Antibody replacements against a clostridial FeoA-like domain

A phenylalanine, the site's only aromatic residue, lies on a strand beside an arginine on this target, a ferrous iron transporter FeoA-like domain-containing protein from Clostridia. The binder is an antibody Fv, numbered sequentially along each chain. All structures and binding effects here are predicted, not measured.

Target: MKNHIIKEYKPTLLNDINSGEIVKVKEIMGGRNCRNKLMEIGILEGTPIRVLSNSGGPLIVMVGNSRFALGHGMAQKIAVV

Starting design: VH: EVQLVESGGGLVQPGGSLRLSCAASGFKIDDYPNHWVRQAPGKGLEWVASIFPAIAAISYADSVKGRFTISADTSKNTAYLQMNSLRAEDTAVYYCAREYYDGEIWRLDEPALDYWGQGTLVTVSS VL: DIQMTQSPSSLSASVGDRVTITCRASQSIFDDVAWYQQKPGKAPKLLIYSHNKRQSGVPSRFSGSRSGTDFTLTISSLQPEDFATYYCQQGIFGRPSPTFGQGTKVEIK

A model of the two together, with the target as the first chain:
């Protein structure tokens, strides 16, 4: 067998989730400011997120009973399951 | 001092085109959601289109989709509404308005259009 | 789309009166509303956001409340400068599209 180190699984990102799906936050991979902004709207490990729209513009999401628009840069920092 | 000034309104025949401008001062138009809202003579307010340039967000009312195009030029600090294939029912005063935004994350279920221009009249008549 | 129905469409009142305007959403919504005042020939002015928070510079006689799909704007003691048309708004971007109520005209009796 080749002596290669196989790269670990790349996490699924919120940015890649299709409209209509519900996912759960696994990890926030941004810096302190990114994590703080997301925590202020209730996005932290374990938070359910419903993707309402992901069709080329910003992601429109529902967190609890509130809707938010996330730019793709921020949505790429949120790993989900 | 936050100000918005609309221009470009006028009289146009059905099927014609106009471009409206919304010149902003006191804030960077790139950093806020901006909206066009119209009011037909003697009627209520109707949302037309929205743009938030920093996150590439654009949306249109069904009544104008495919005919109107919203854009922004950050170097001129100005938003635009290109109106094509105009119809009599497009006759209105067109306002541009800024939405309150705290620089964090855009909350879509708490409307707050905190600054409005004085409007520009568009009349579509043969 | 969500319809916002204002009641009444118009009312006549005297200075000092308590005025109540209701805006009802056509279906269950999680969204809050904003309230705007518009005087003839002028742009609308934000009064209330988040259904019950006053914008800076808005007198304390203006208040808002929510019960389910019913949103209420109250003017506790009407003043001469309050004769205007009032609009509620739900939504700001995307779908369902933002909509305004049809307006309530408050006139001098």

Each candidate is compared with the baseline, the best design so far, and only improvements carry forward.

Candidate 1. Heavy-chain Glu99→Gln neutralizes a CDR-H3 residue with no steady target contact. It is predicted to strengthen binding greatly and becomes the baseline. Gln99 makes no steady contact either, but the pose shifts: heavy-chain Asp102 pairs with target Lys37, heavy-chain Ile55 reaches target Ile60, and heavy-chain Glu104 escapes the like charge of target Glu40. The benefit seems indirect, perhaps through loop shape.

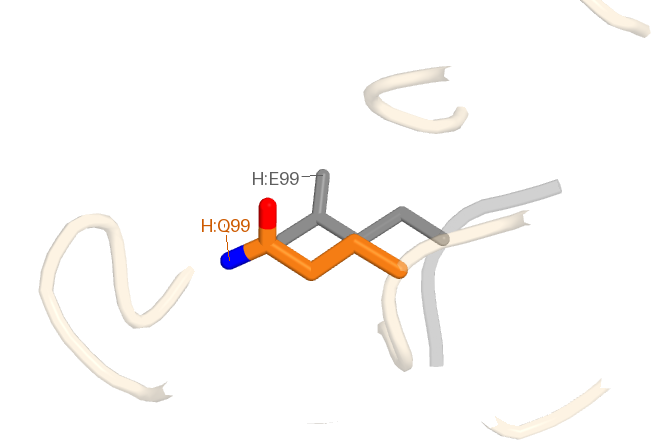
Heavy-chain Glu99→Gln, with old side chains gray, new ones orange and target residues blue, though none is near enough to appear here. The close-ups each come from a single predicted structure, whose polar contacts are dashed; the text counts only contacts that most of the models share.

Candidate 2. Heavy-chain Asp102→Phe/Ile105→Phe comes with light-chain Phe30→Leu. On the target, Asp102 pairs with Lys37, Ile105 packs against Lys37, Ile41, Phe68 and Leu70, and Phe30 touches Asn65. The predicted outcome is a large loss. No reliable pose emerges; losing a salt bridge while crowding a hydrophobic patch could explain it.

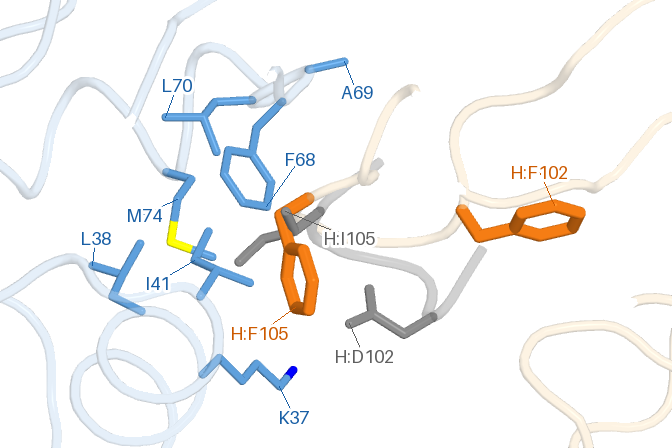
Heavy-chain Asp102→Phe/Ile105→Phe near target Lys37, Ile41, Phe68 and Leu70.

Candidate 3. Heavy-chain Arg107→Val/Leu108→Tyr comes with light-chain Phe30→Leu. Arg107 contacts target Glu40 and Phe68, Leu108 lies along target Arg67 to Ala69 with a backbone hydrogen bond, and Phe30 touches target Asn65. The complex is expected to form far less readily. Its pose is uncertain, but valine cannot keep the Glu40 salt bridge and tyrosine may be too large.

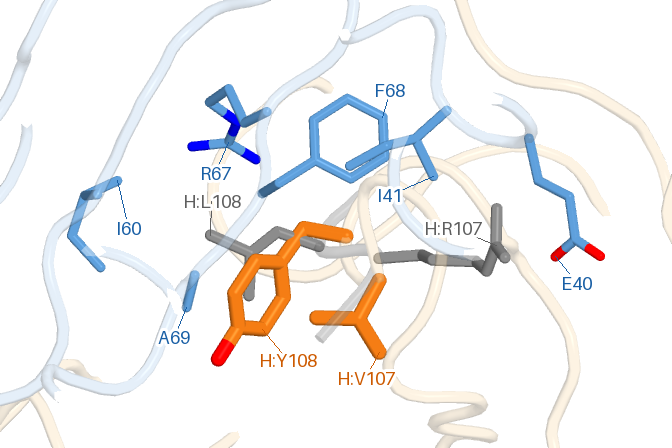
Heavy-chain Arg107→Val/Leu108→Tyr near target Glu40, Arg67 and Phe68.

Candidate 4. Heavy-chain Ile55→Trp/Glu104→Asn/Arg107→Thr alters residues touching, respectively, target Pro58 and Ile60, Lys37 and Met74, and Glu40 and Phe68. Predicted affinity falls sharply. The model cannot place the binder confidently, possibly because of added CDR-H2 bulk or the two lost charges.

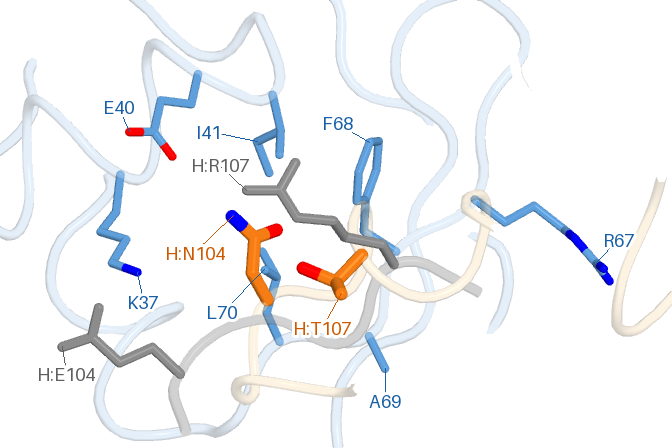
Heavy-chain Glu104→Asn/Arg107→Thr near target Lys37, Glu40 and Phe68.

Candidate 5. Heavy-chain Leu108→Asn comes with light-chain Phe93→Gly/Arg95→Lys. Leu108 covers target Arg67 to Ala69, while Phe93 grazes that arginine and Arg95 puts a like charge near it. The modelled interface is much less stable. No dependable pose remains, and polar asparagine may suit leucine's hydrophobic seat poorly.

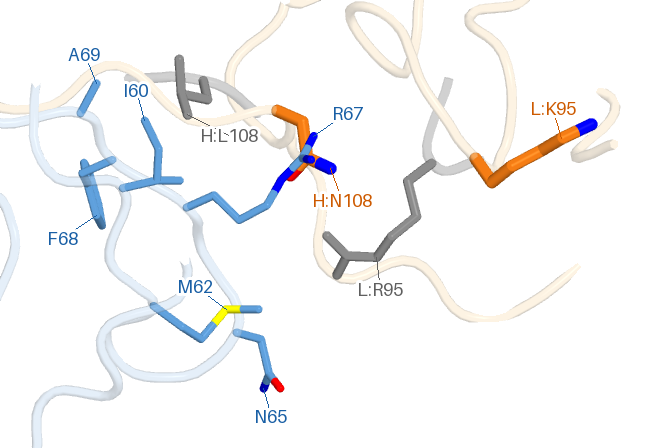
Heavy-chain Leu108→Asn and light-chain Arg95→Lys near target Ile60, Arg67 and Phe68.

Candidate 6. In heavy-chain Asp31→Tyr/Trp106→Thr/Glu110→Asn, only Trp106 starts with steady contacts, packing on target Pro58 and Ala69 and bonding to the latter's backbone. The set is predicted to strengthen binding and becomes the baseline. Thr106 keeps the backbone bond, Asn110 stays unengaged, and Tyr31 covers target Gly56 to Pro58 while hydrogen bonding to the Ser55 backbone. The pose shifts, trading salt bridges to target Lys37 and Glu40 for new CDR-H2 contacts. A flat ring plausibly suits this glycine-rich loop, though no replacement is isolated.

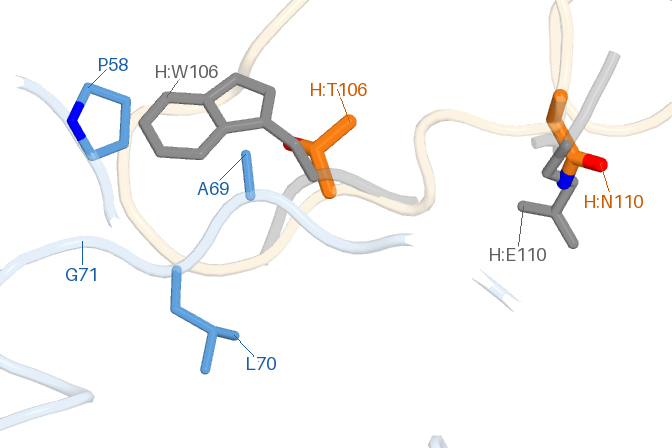
Heavy-chain Trp106→Thr/Glu110→Asn near target Pro58 and Ala69.

Candidate 7. Light-chain Ser97→Gly trims a CDR-L3 residue without steady target contact. Predicted engagement is essentially unchanged. Glycine makes no contact either, which probably explains the indifference.

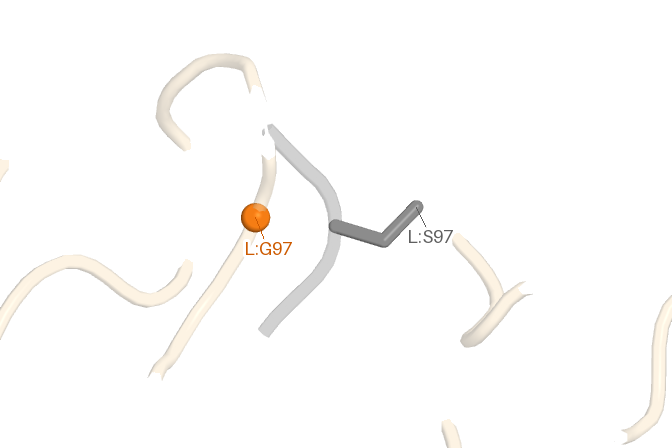
Light-chain Ser97→Gly, with no target residue near enough to draw.

Candidate 8. Heavy-chain Ala54→Phe enlarges a CDR-H2 residue whose backbone hydrogen bonds to target Ser53. The complex is expected to form much less readily. The ring packs on target Ser53 and Ser55, but the bond disappears. These small polar residues probably offer a bulky ring little in return.

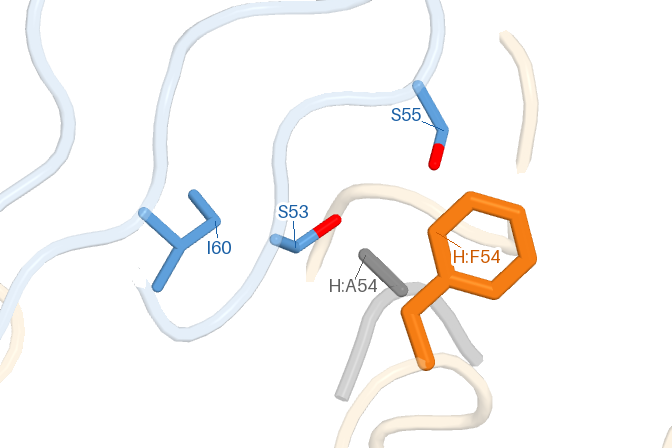
Heavy-chain Ala54→Phe near target Ser53, Ser55 and Ile60.

Candidate 9. Heavy-chain Phe52→Ile/Ile55→His/Arg107→Gln changes residues touching, respectively, target Ile60, Leu52 and Ile60, and Ser66 and Phe68. Computed affinity drops steeply. Gln107 keeps both contacts, but Ile52 leaves target Ile60, His55 loses target Leu52, and heavy-chain Ala54 loses its hydrogen bond. That suggests the damage lies in CDR-H2 packing.

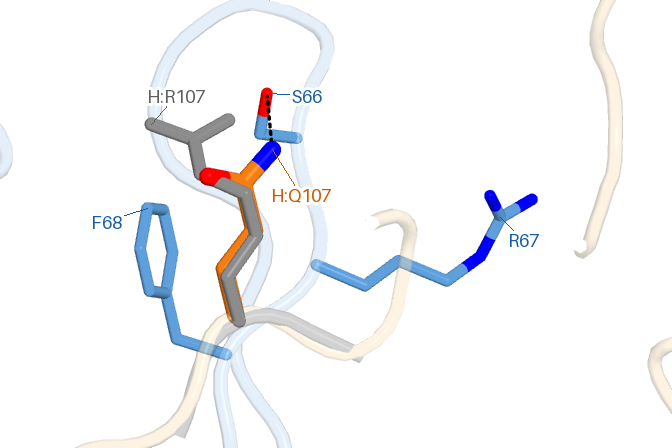
Heavy-chain Arg107→Gln near target Ser66, Arg67 and Phe68.

Candidate 10. Heavy-chain Ile55→Phe comes with light-chain Phe30→Thr/Arg95→Lys. Ile55 packs on target Leu52 and Ile60, Phe30 brushes target Ser66, and Arg95 has no steady partner. The modelled interface is less stable. Phe55 keeps both partners and neither light-chain residue engages, so the contacts do not clearly explain the loss.

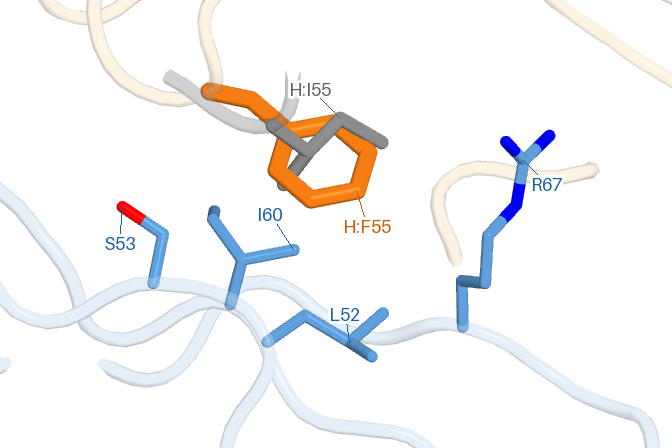
Heavy-chain Ile55→Phe near target Leu52 and Ile60.

Candidate 11. Consider heavy-chain Tyr101→Leu/Arg107→Lys/Leu108→Arg. On the target, Tyr101 contacts Pro58, Ala69 and the Gly71 backbone, Arg107 contacts Ser66 and Phe68, and Leu108 covers Ile60 and Arg67 to Ala69. The set is predicted to weaken binding severely. No convincing pose results, perhaps because Arg108 brings positive charge into a hydrophobic seat beside target Arg67.

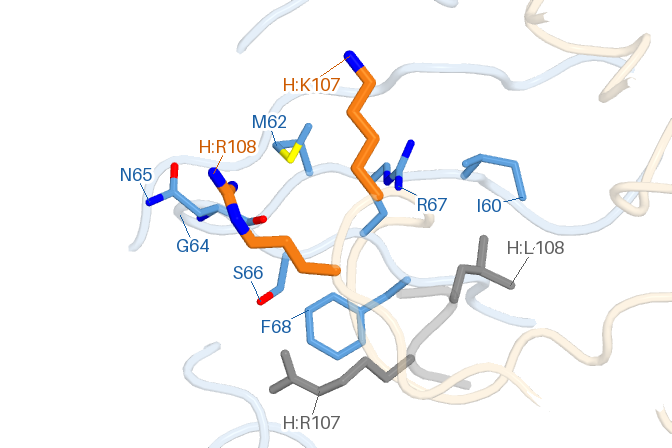
Heavy-chain Arg107→Lys/Leu108→Arg near target Ile60, Arg67 and Phe68.

Candidate 12. Next is heavy-chain Ile55→Leu/Tyr100→Arg/Tyr101→Ile. Ile55 packs on target Leu52 and Ile60, Tyr100 has no steady contact, and Tyr101 meets target Pro58, Ala69 and Gly71. The predicted outcome is an improvement, making this the baseline. Leu55 keeps both partners, Arg100 stays unengaged, and Ile101 retains only target Ala69. The contacts alone do not explain the gain; better aliphatic fit is one possibility.

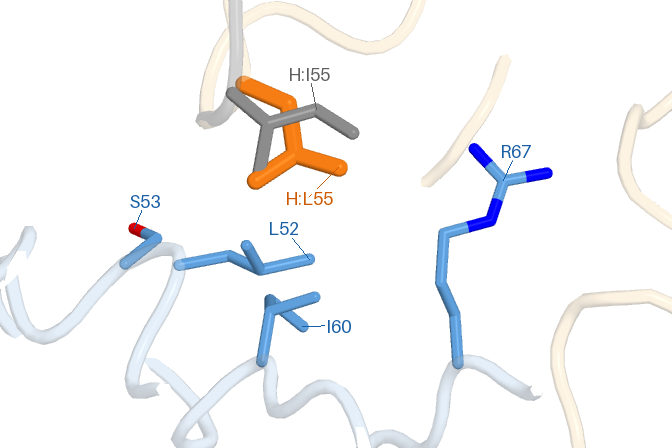
Heavy-chain Ile55→Leu near target Leu52 and Ile60.

Candidate 13. Heavy-chain Gly103→Lys/Ile105→Phe comes with light-chain Arg95→Trp. Gly103 and Arg95 skim target Gly71 and Arg67, respectively, while Ile105 nestles among target Lys37, Leu38, Ile41, Leu70 and Met74. The complex is expected to form far less readily. The pose changes and none of the new residues holds a contact. As in candidate 2, phenylalanine may overfill that patch.

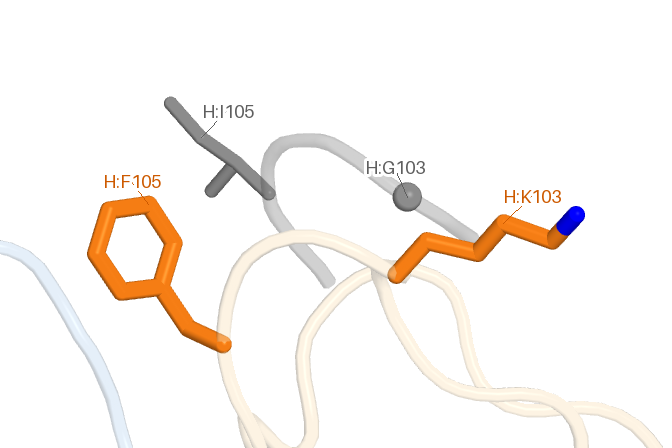
Heavy-chain Gly103→Lys/Ile105→Phe, with no target residue near enough to draw.

Candidate 14. Light-chain Arg95→Met removes a charge that only grazes target Arg67. Predicted affinity stays about where it was. Methionine has no steady contact, suggesting this position contributes little.

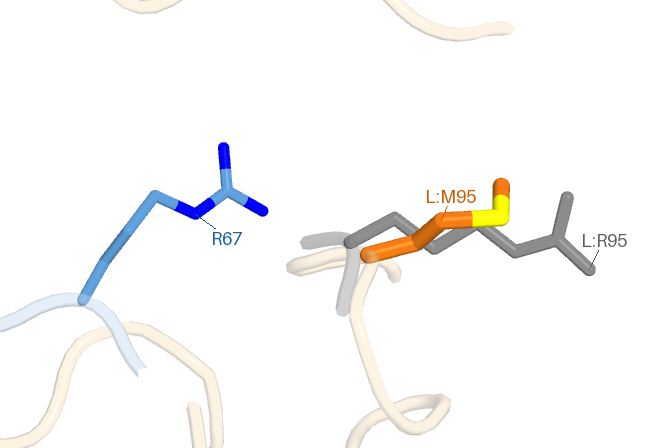
Light-chain Arg95→Met near target Arg67.

Candidate 15. Heavy-chain Tyr31→Trp/Phe52→Asn/Thr106→Leu alters residues meeting, respectively, target Gly56 to Pro58, Ile60, and the Ala69 backbone. The modelled interface is far less stable. The binder finds no reliable placement. Lost aromatic packing at position 52 is a suspect, as in candidate 9, but is not isolated.

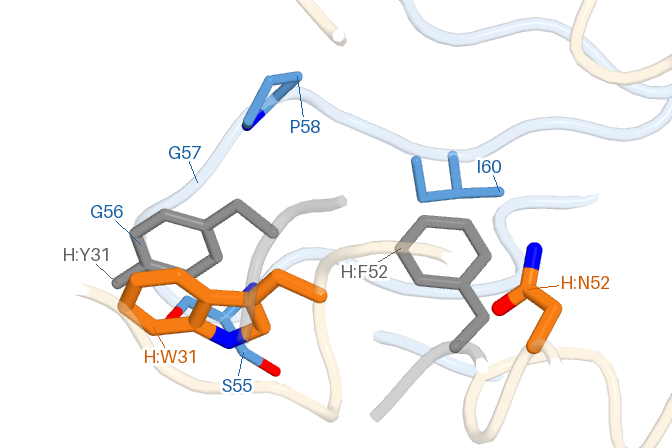
Heavy-chain Tyr31→Trp/Phe52→Asn near target Gly56, Gly57, Pro58 and Ile60.

Candidate 16. Heavy-chain Leu108→Phe/Asp109→Tyr comes with light-chain Phe93→Tyr. Leu108 covers target Ile60 and Arg67 to Ala69, Asp109 holds that arginine by a salt bridge and a hydrogen bond, and Phe93 is unengaged. The set is predicted to weaken binding greatly. The pose becomes uncertain, plausibly from crowding and the lost charge pair.

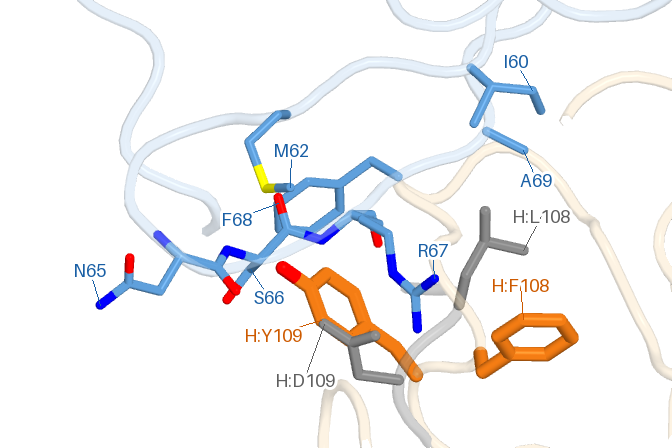
Heavy-chain Leu108→Phe/Asp109→Tyr near target Ile60, Arg67 and Phe68.

Candidate 17. Heavy-chain Ala54→Val comes with light-chain His51→Phe/Arg95→Pro. Ala54 hydrogen bonds to target Ser53, His51 has no steady contact, and Arg95 brushes target Arg67. Predicted engagement hardly changes. Val54 swaps the bond for packing on that serine, and neither light-chain residue engages. Bulk, rather than the lost bond alone, therefore probably hurt candidate 8.

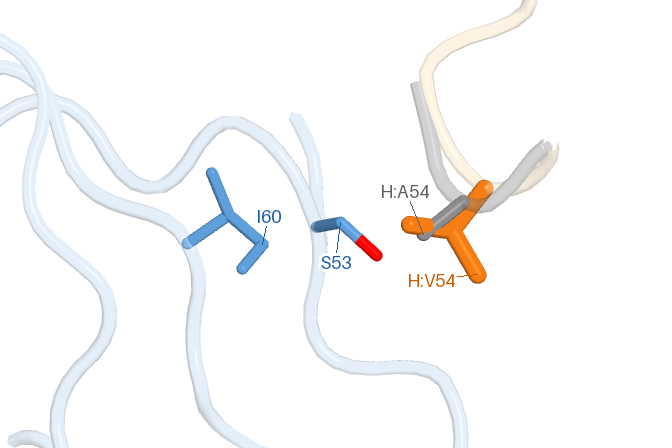
Heavy-chain Ala54→Val near target Ser53 and Ile60.

The best design is candidate 12, which carries the heavy-chain replacements of candidates 1 and 6 and is predicted to bind far better than the start.

Final design: VH: EVQLVESGGGLVQPGGSLRLSCAASGFKIDYYPNHWVRQAPGKGLEWVASIFPALAAISYADSVKGRFTISADTSKNTAYLQMNSLRAEDTAVYYCARQRIDGEITRLDNPALDYWGQGTLVTVSS VL: DIQMTQSPSSLSASVGDRVTITCRASQSIFDDVAWYQQKPGKAPKLLIYSHNKRQSGVPSRFSGSRSGTDFTLTISSLQPEDFATYYCQQGIFGRPSPTFGQGTKVEIK

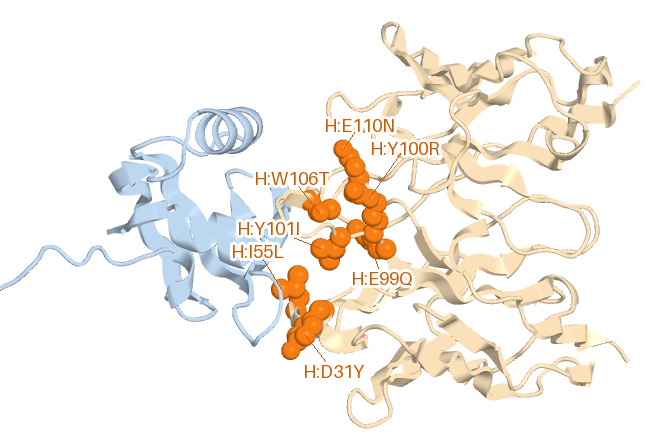
The final complex, target pale blue and binder pale orange, with changed side chains as orange spheres.

The predictions favor a heavy-chain interface built on CDR-H3 backbone bonds, from Glu104, Thr106 and Leu108 to target Gly71, Ala69 and Arg67. Aliphatic side chains suit heavy-chain 105, against the patch around target Ile41, and 108, beside target Ile60 and Phe68. Acids at heavy-chain 104 and 109 complement target Lys37 and Arg67, while Arg107's long side chain spans target Ser66 and Phe68.

Around that core, the models favor heavy-chain Tyr31 over the target's glycine-rich loop, Phe52 and Leu55 against target Ile60, a small residue at 54, and neutral glutamine at 99. They disfavor phenylalanine at heavy-chain 54 and, on evidence from combined replacements only, rings at 55, 105 or 108 and polar or charged residues at 108. Light-chain 95 and 97 appear to matter little.